# Substitutions in a minibinder against a Solimonas oxidoreductase

Target, a Solimonas oxidoreductase (possibly a single domain): MPENPMPRQLHRPRADGRLIRLVDGQPCLAADDWELLAPGASAGSRHPILHLASWALRPRGRACGLWMEPDDDVEAAAGCLDEAALVAVRFPSFRDARGLSVAHRLRRQHGWGGELRAVGDVLCGQLRQMRRCGFDSFALAAGQVPEAALKALAARGRPHSPQRSTP

Starting binder, 68 residues: QRRRVSREEFKRRLRERFGERNDEDFEFYLSLAESEEGYRVFQEVLTEDFLEDYPDISREELDRLLSE

In silico complex, binder last:
Amino acid sequence: MPENPMPRQLHRPRADGRLIRLVDGQPCLAADDWELLAPGASAGSRHPILHLASWALRPRGRACGLWMEPDDDVEAAAGCLDEAALVAVRFPSFRDARGLSVAHRLRRQHGWGGELRAVGDVLCGQLRQMRRCGFDSFALAAGQVPEAALKALAARGRPHSPQRSTP
Amino acid sequence: QRRRVSREEFKRRLRERFGERNDEDFEFYLSLAESEEGYRVFQEVLTEDFLEDYPDISREELDRLLSE
Repeated sequence: MPENPMPRQLHRPRADGRLIRLVDGQPCLAADDWELLAPGASAGSRHPILHLASWALRPRGRACGLWMEPDDDVEAAAGCLDEAALVAVRFPSFRDARGLSVAHRLRRQHGWGGELRAVGDVLCGQLRQMRRCGFDSFALAAGQVPEAALKALAARGRPHSPQRSTP
Repeated sequence: QRRRVSREEFKRRLRERFGERNDEDFEFYLSLAESEEGYRVFQEVLTEDFLEDYPDISREELDRLLSE
């Protein structure tokens, strides 16, 4: 039986979605010095974020991040935390909240204190929930307005639901 | 002394109460209950966000949906 190739970030947005980080609890637009990488790819001037299955192949001597799917083995990821500069959890769809429980588990059960980034289908309407579960950086999906994301993360109220009517 | 219903029963109750299937935000919350940890996260962390998203549900009604 052939082994399944590891999933790649084939669903990464191609637009220049902005990165929001919480800095001392305040949401800020930030430069993104990180790059999600396929196995074997070289990062240019940015630091690589490697999938859990590729972690052993990470370049040594430079900061590396770890990313995972929401159904990847959180216990395996926990074994990488001592050396990861950030951890990212992919949201395959804005309708899929499984990444929230992954984040909560990483923070509460495994004590991850570093940057925890939401990637993938990250929309303004779920940012408040993501923050409450432990995310502190957010790679917005294409088409999301950064000002709306900042407002959603700063407010005690709810973010506006995306008013994206589809036909 | 409230007893929590199981996560499967809670999902069933939510679908009965909110039988509309076109609400993508609802599916976001339902997907959280796919695990026991996700169900706990909903209960401990996200009930206020849920009530804000569905203002026709009171805190009391949500508590009844969660309780036996």

The target site comprised a loop bearing Phe94, Arg95 and Asp96, a helical stretch from Ala97 to Arg105, and another from Gly125 to Cys133. It offered nonpolar side chains such as Ala97 and Leu100 alongside several arginines. The binder faced it with helices 2 and 3. All structures and binding outcomes described here were computed, and none was measured.

Each candidate was made from the working design, the best up to that point, and compared with it. Substitutions always refer to the binder.

## The binder's first helix and the edges of the interface

The first candidate carried F10R, at a helix 1 phenylalanine with no stable target contact. With this variant, binding was expected to decrease relative to the starting design, which was kept. Arg10 made no stable contact either. Elsewhere, binder Asp25 gained a salt bridge to target Arg128, while binder Tyr29 and Asp53 lost their hydrogen bonds to target Gln129. Any effect of position 10 was presumably indirect.

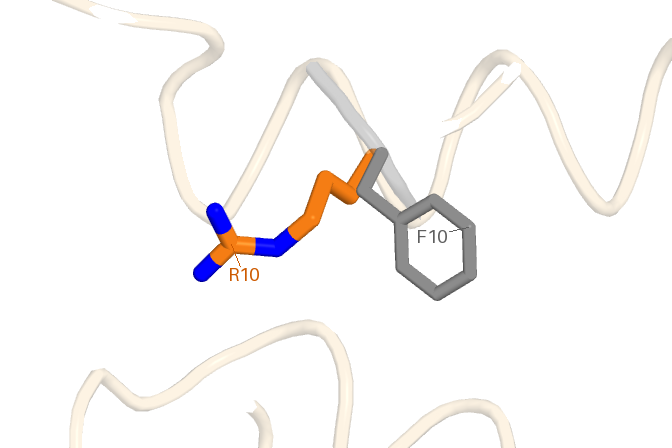
F10R, with the earlier binder laid onto the new pose, the old side chain in gray and the new in orange; target residues, blue in these close-ups, are too distant to be drawn. These views use one predicted model apiece and draw its polar contacts as dashes; the text counts only contacts that most of the models share.

In E24P/E48K, Glu24 of helix 2 had rested against target Phe94 and formed a salt bridge with Arg95, whereas Glu48 of helix 3 had no lasting partner. The pair rendered the binder stickier toward the target in the prediction and became the working design. Pro24 kept the Phe94 contact without the salt bridge, Lys48 stayed free, and binder Asp49 gained a backbone hydrogen bond with target Arg128. Proline may suit a position early in a helix, but neither substitution was tested alone.

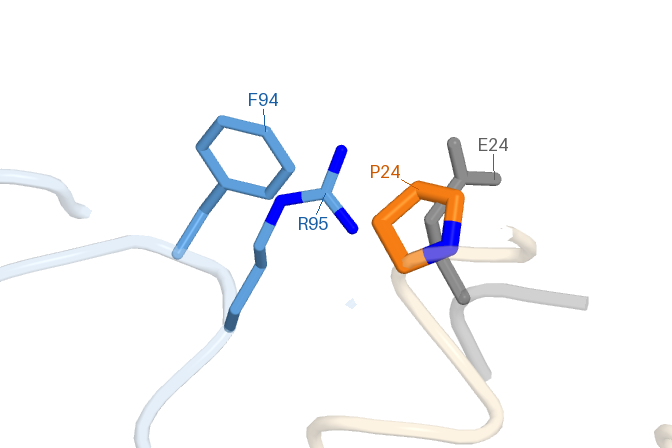
E24P beside target Phe94 and Arg95.

R40E/D53R reversed two charges in helix 3. Arg40 had grazed target Gln109, and Asp53 had held a salt bridge to target Arg128 and a hydrogen bond to Gln129. The pair seemed to diminish predicted affinity and was dropped. Glu40 had no partner, and Arg53 bonded instead to the backbone of target Gly125. The salt bridge from binder Glu37 to target Arg105 also disappeared. Placing a positive charge near target Arg128 was a plausible cause, although R40E may have contributed.

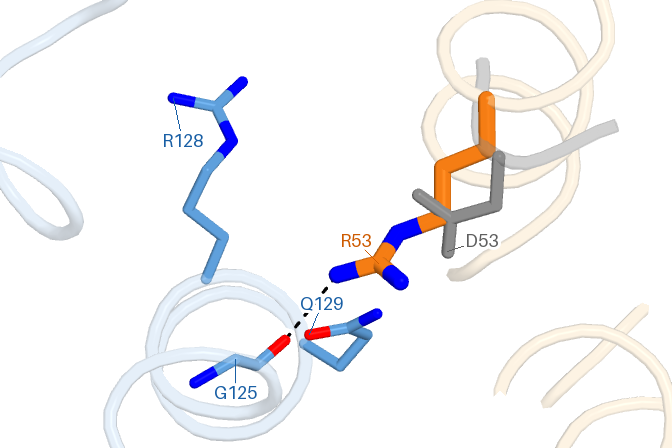
D53R with target Gly125, Arg128 and Gln129.

F10R/D25L/K48D changed two residues without stable contacts, together with Asp25, which had hydrogen-bonded to target Gln126. Once this variant was considered, binding was expected to increase, and all three substitutions were carried forward. Leu25 packed against target Gln129, Arg10 and Asp48 remained unengaged, and binder Glu44 gained a hydrogen bond to target His104. Leucine may cover the glutamine's methylene groups, and an acid at 48 may suit the arginine-rich site. Credit could not be divided, though F10R alone had been unfavorable in the starting design.

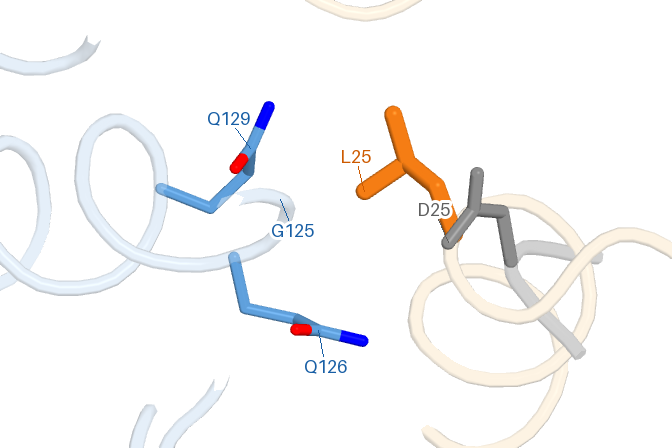
D25L with target Gly125, Gln126 and Gln129.

R4F replaced a loop arginine near the binder's N terminus that had no persistent contact. In the model it left the binder about as sticky as before, and it was not retained. Phe4 was likewise unengaged, consistent with a position outside the interface.

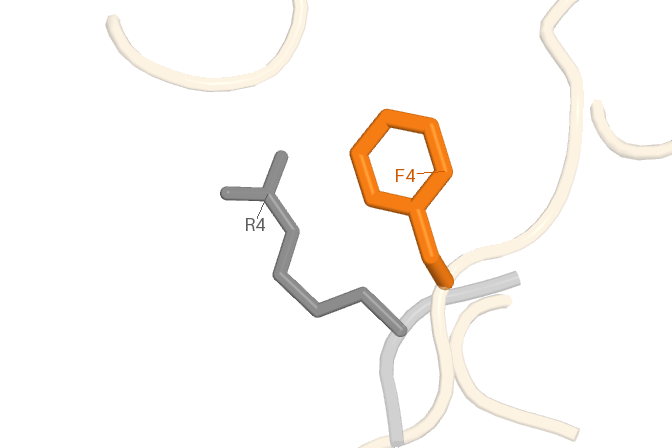
R4F, with no target residue near enough to be drawn.

## The central face and the target's arginines

In Y29F/L32F/D53S, Tyr29 had packed against and hydrogen-bonded to target Gln129, Leu32 had lain on target Ala97 and Leu100, and Asp53 had engaged target Arg128 and Gln129. The combination seemed to diminish predicted affinity sharply and was discarded. Both phenylalanines kept the packing partners of their predecessors, but Phe29 lacked the hydroxyl needed for the hydrogen bond. Ser53 made no stable contact, and binder Leu25 came away from Gln129. Loss of the polar bonds to Arg128 and Gln129 was a likely reason, with extra bulk at 32 another possibility.

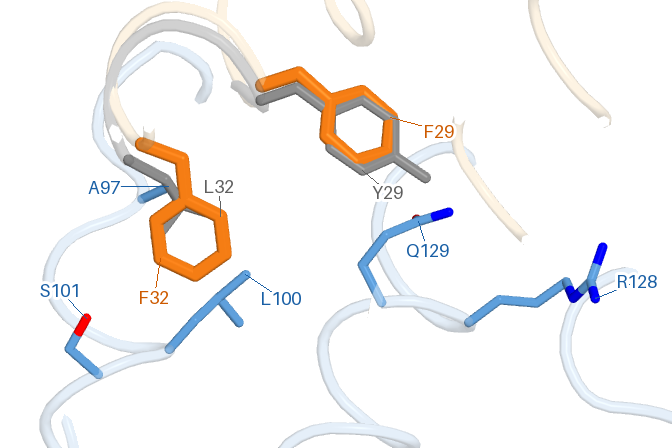
L32F and Y29F with target Ala97, Leu100, Ser101, Arg128 and Gln129.

L32Y/V41H/D53Y altered the same leucine and aspartate, plus Val41, which had sat against target Ser101 and His104. Binding of this variant was expected to fall far below that of the working design, which stayed in place. No reliable pose emerged, so new contacts could not be assigned. Three ring-bearing side chains may have crowded the face, and the negative charge at 53 was again absent.

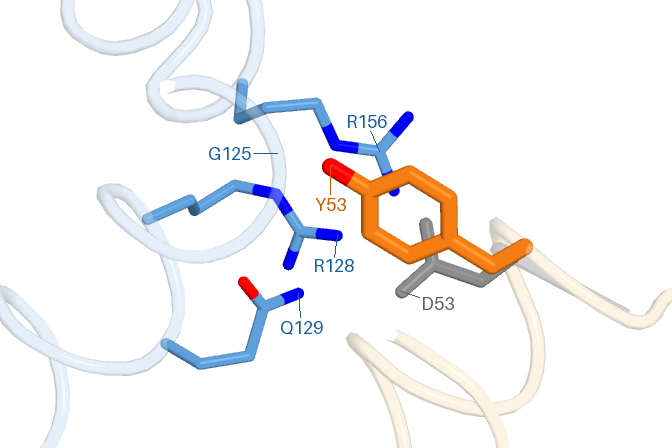
D53Y, with the variant laid onto the earlier design's pose, near target Gly125, Arg128, Gln129 and Arg156.

In S31M/D49Y/E52W, Ser31 had hydrogen-bonded to the backbone of target Arg95 and Ala97, Asp49 had formed salt bridges with target Arg128 and Arg132, and Glu52 had brushed target Arg156. These changes rendered the modelled binder much less sticky and were rejected. The pose shifted: Met31 lay on target Phe94 and Arg95, Tyr49 packed on Arg132 and bonded to its backbone, and Trp52 reached Arg158 and His160. Binder Pro24, Glu27 and Phe28 lost their respective contacts with target Phe94, Arg95 and Phe91. The new packing apparently did not compensate for the lost polar anchors.

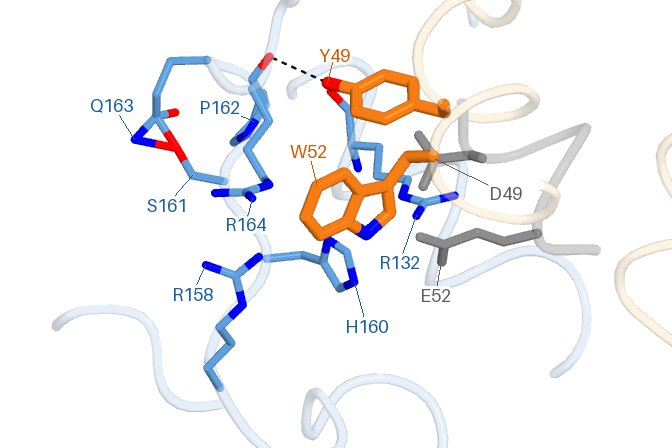
D49Y and E52W with target Arg132, Arg158, His160 and neighboring residues through Arg164.

E44T shortened a helix 3 glutamate that had hydrogen-bonded to target His104 and paired with Arg108. It seemed to leave predicted affinity intact and was not adopted. Thr44 only skimmed His104, suggesting that those polar contacts contributed little.

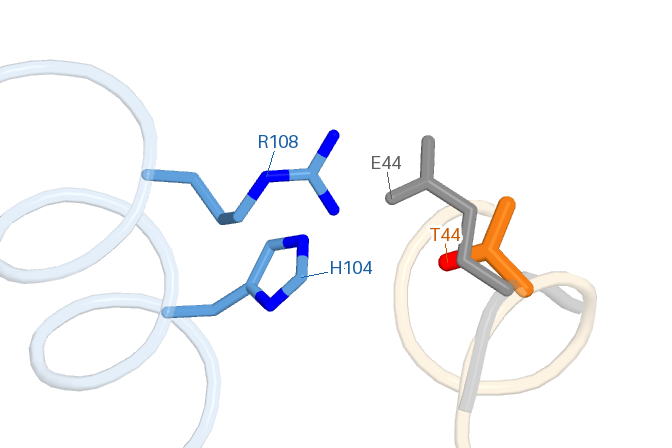
E44T with target His104 and Arg108.

N22R/L46K/D53S changed a loop asparagine without stable contacts, Asp53 once more, and Leu46, which had nestled against target Gln129, Arg132 and Cys133. With this variant, binding was expected to decrease steeply, and it was set aside. The model found no dependable pose. A lysine at 46 would bring positive charge into a packed position beside target Arg132, while serine would remove the charge complementing Arg128. Either could have been damaging.

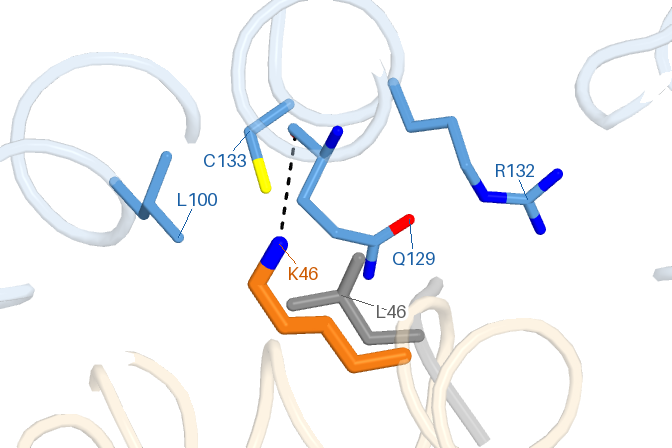
L46K with target Leu100, Gln129, Arg132 and Cys133.

## Around target Phe94, Ala97 and Ser101, and the binder's outer positions

E37L replaced a helix 3 glutamate that had touched target Ser101 and formed a salt bridge with Arg105. The modelled binder was not appreciably more or less sticky, so Glu37 was kept. Leu37 made only marginal contact with Ser101. The salt bridge appeared dispensable, perhaps because exposed ion pairs compete with water.

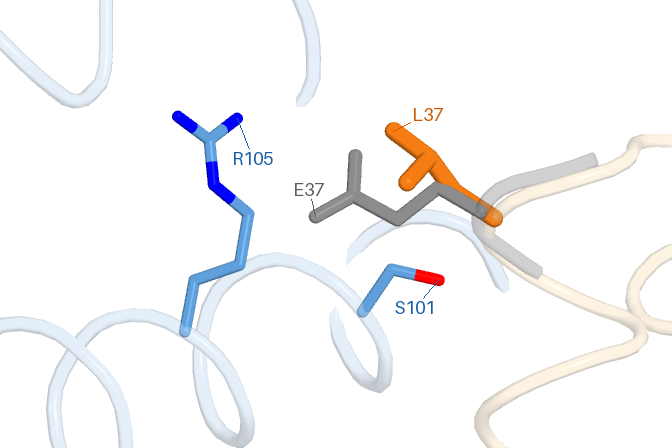
E37L with target Ser101 and Arg105.

P24I exchanged the proline lying against target Phe94. It seemed to preserve predicted affinity, and the working design was unchanged. Ile24 contacted both Phe94 and target Leu123, but binder Glu27 lost its packing on target Arg95. Gain and loss may have offset each other, and proline was evidently not uniquely suited to the position.

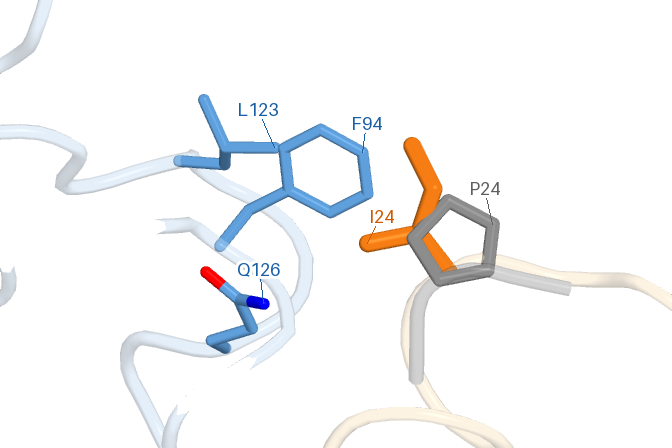
P24I with target Phe94, Leu123 and Gln126.

A33I enlarged a helix 2 alanine that had no stable target contact. Once this variant was considered, binding was expected to increase, and it became the working design. Ile33 did not engage the target either, so the contacts did not explain the gain. Better packing within the binder was one untested possibility.

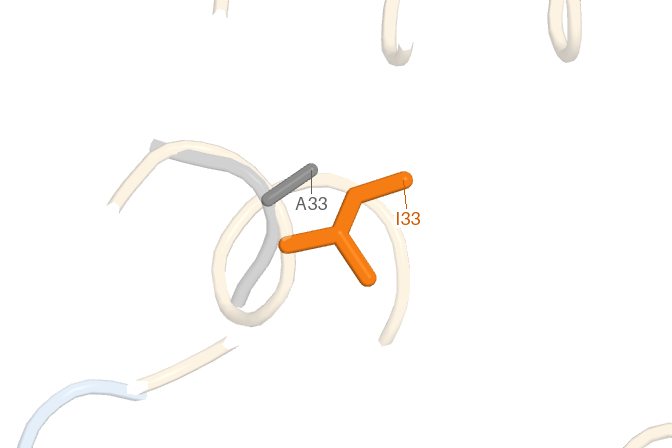
A33I, with no target residue within drawing range.

L32A/E34S trimmed the leucine on target Ala97 and Leu100 and replaced a helix 2 glutamate with no partner. The pair left the binder about equally sticky in the prediction and was not carried forward. Ala32 only just reached those target residues, and Ser34 stayed free. Binder Ser31 and Val45 gained packing on target Ala97 and Arg132, respectively, while binder Val41 lost target Ser101. The new contacts may have compensated for the smaller side chain.

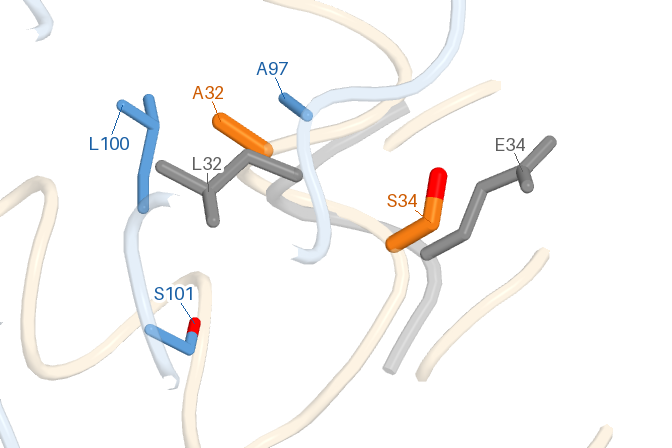
L32A and E34S with target Ala97, Leu100 and Ser101.

L32A was then applied alone to the same leucine. It seemed to leave predicted affinity essentially unchanged, and Leu32 remained. Ala32 again made only light contact, and the gains at binder Ser31 and Val45 recurred, showing that they did not require E34S. Position 32 thus tolerated a smaller residue, whereas aromatic ones had appeared only in unfavorable combinations.

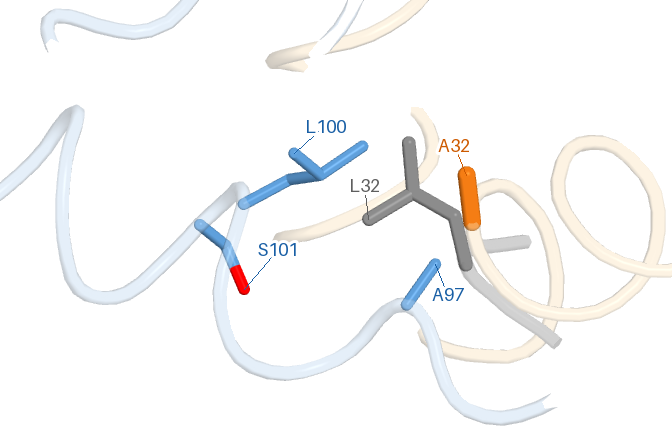
L32A with target Ala97, Leu100 and Ser101.

D63E lengthened a helix 4 aspartate that had no lasting target contact. Binding was expected to stay level with the working design, which was retained. Glu63 also had no partner, as might be anticipated for a conservative change away from the interface.

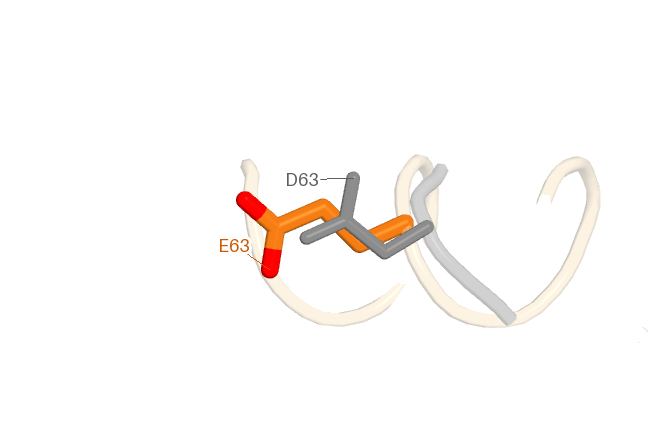
D63E, with no target residue close enough to be shown.

## The resulting interface

The best design overall carried F10R/E24P/D25L/A33I/E48D relative to the start. It was predicted to bind far better than the starting binder, with a confidently modelled interface.

Final binder: QRRRVSREERKRRLRERFGERNDPLFEFYLSLIESEEGYRVFQEVLTDDFLEDYPDISREELDRLLSE

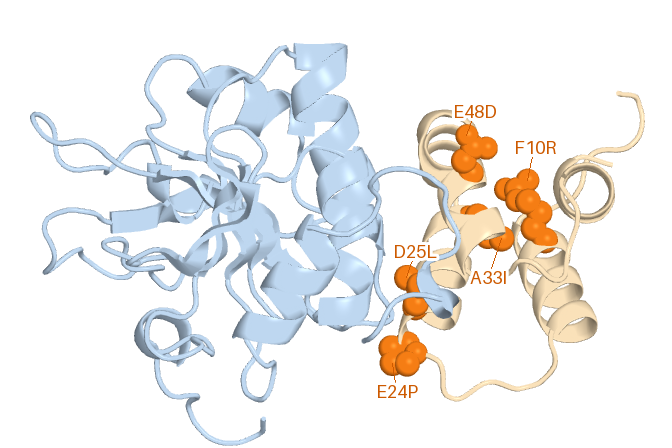
The whole final complex, with the target in pale blue, the binder in pale orange and side chains that differ from the start as orange spheres.

The predictions favored a binder with nonpolar packing supported by specific polar anchors. Binder Phe28, never substituted, covered target Phe91, Asp96, Ala97, Leu100 and Gln126. Around it, the favored design had proline at 24 against target Phe94 (isoleucine served equally), leucine at 25 against Gln126 and Gln129, leucine or alanine at 32, and compact aliphatic residues at 41 and 46. Isoleucine at 33 helped without touching the target.

The favored anchors were a small hydroxyl side chain at binder position 31 for the target loop backbone, tyrosine at 29 for target Gln129, and acids at 49, 52 and 53 for target Arg128, Arg132 and Arg156. Every candidate lacking Asp53 fared worse, although it was never replaced alone. The glutamates at 37 and 44 were individually dispensable. On evidence from combined substitutions, the predictions argued against removing the acidic cluster, adding positive charge at 46 or 53, and placing bulky residues at 31, 32 or 41.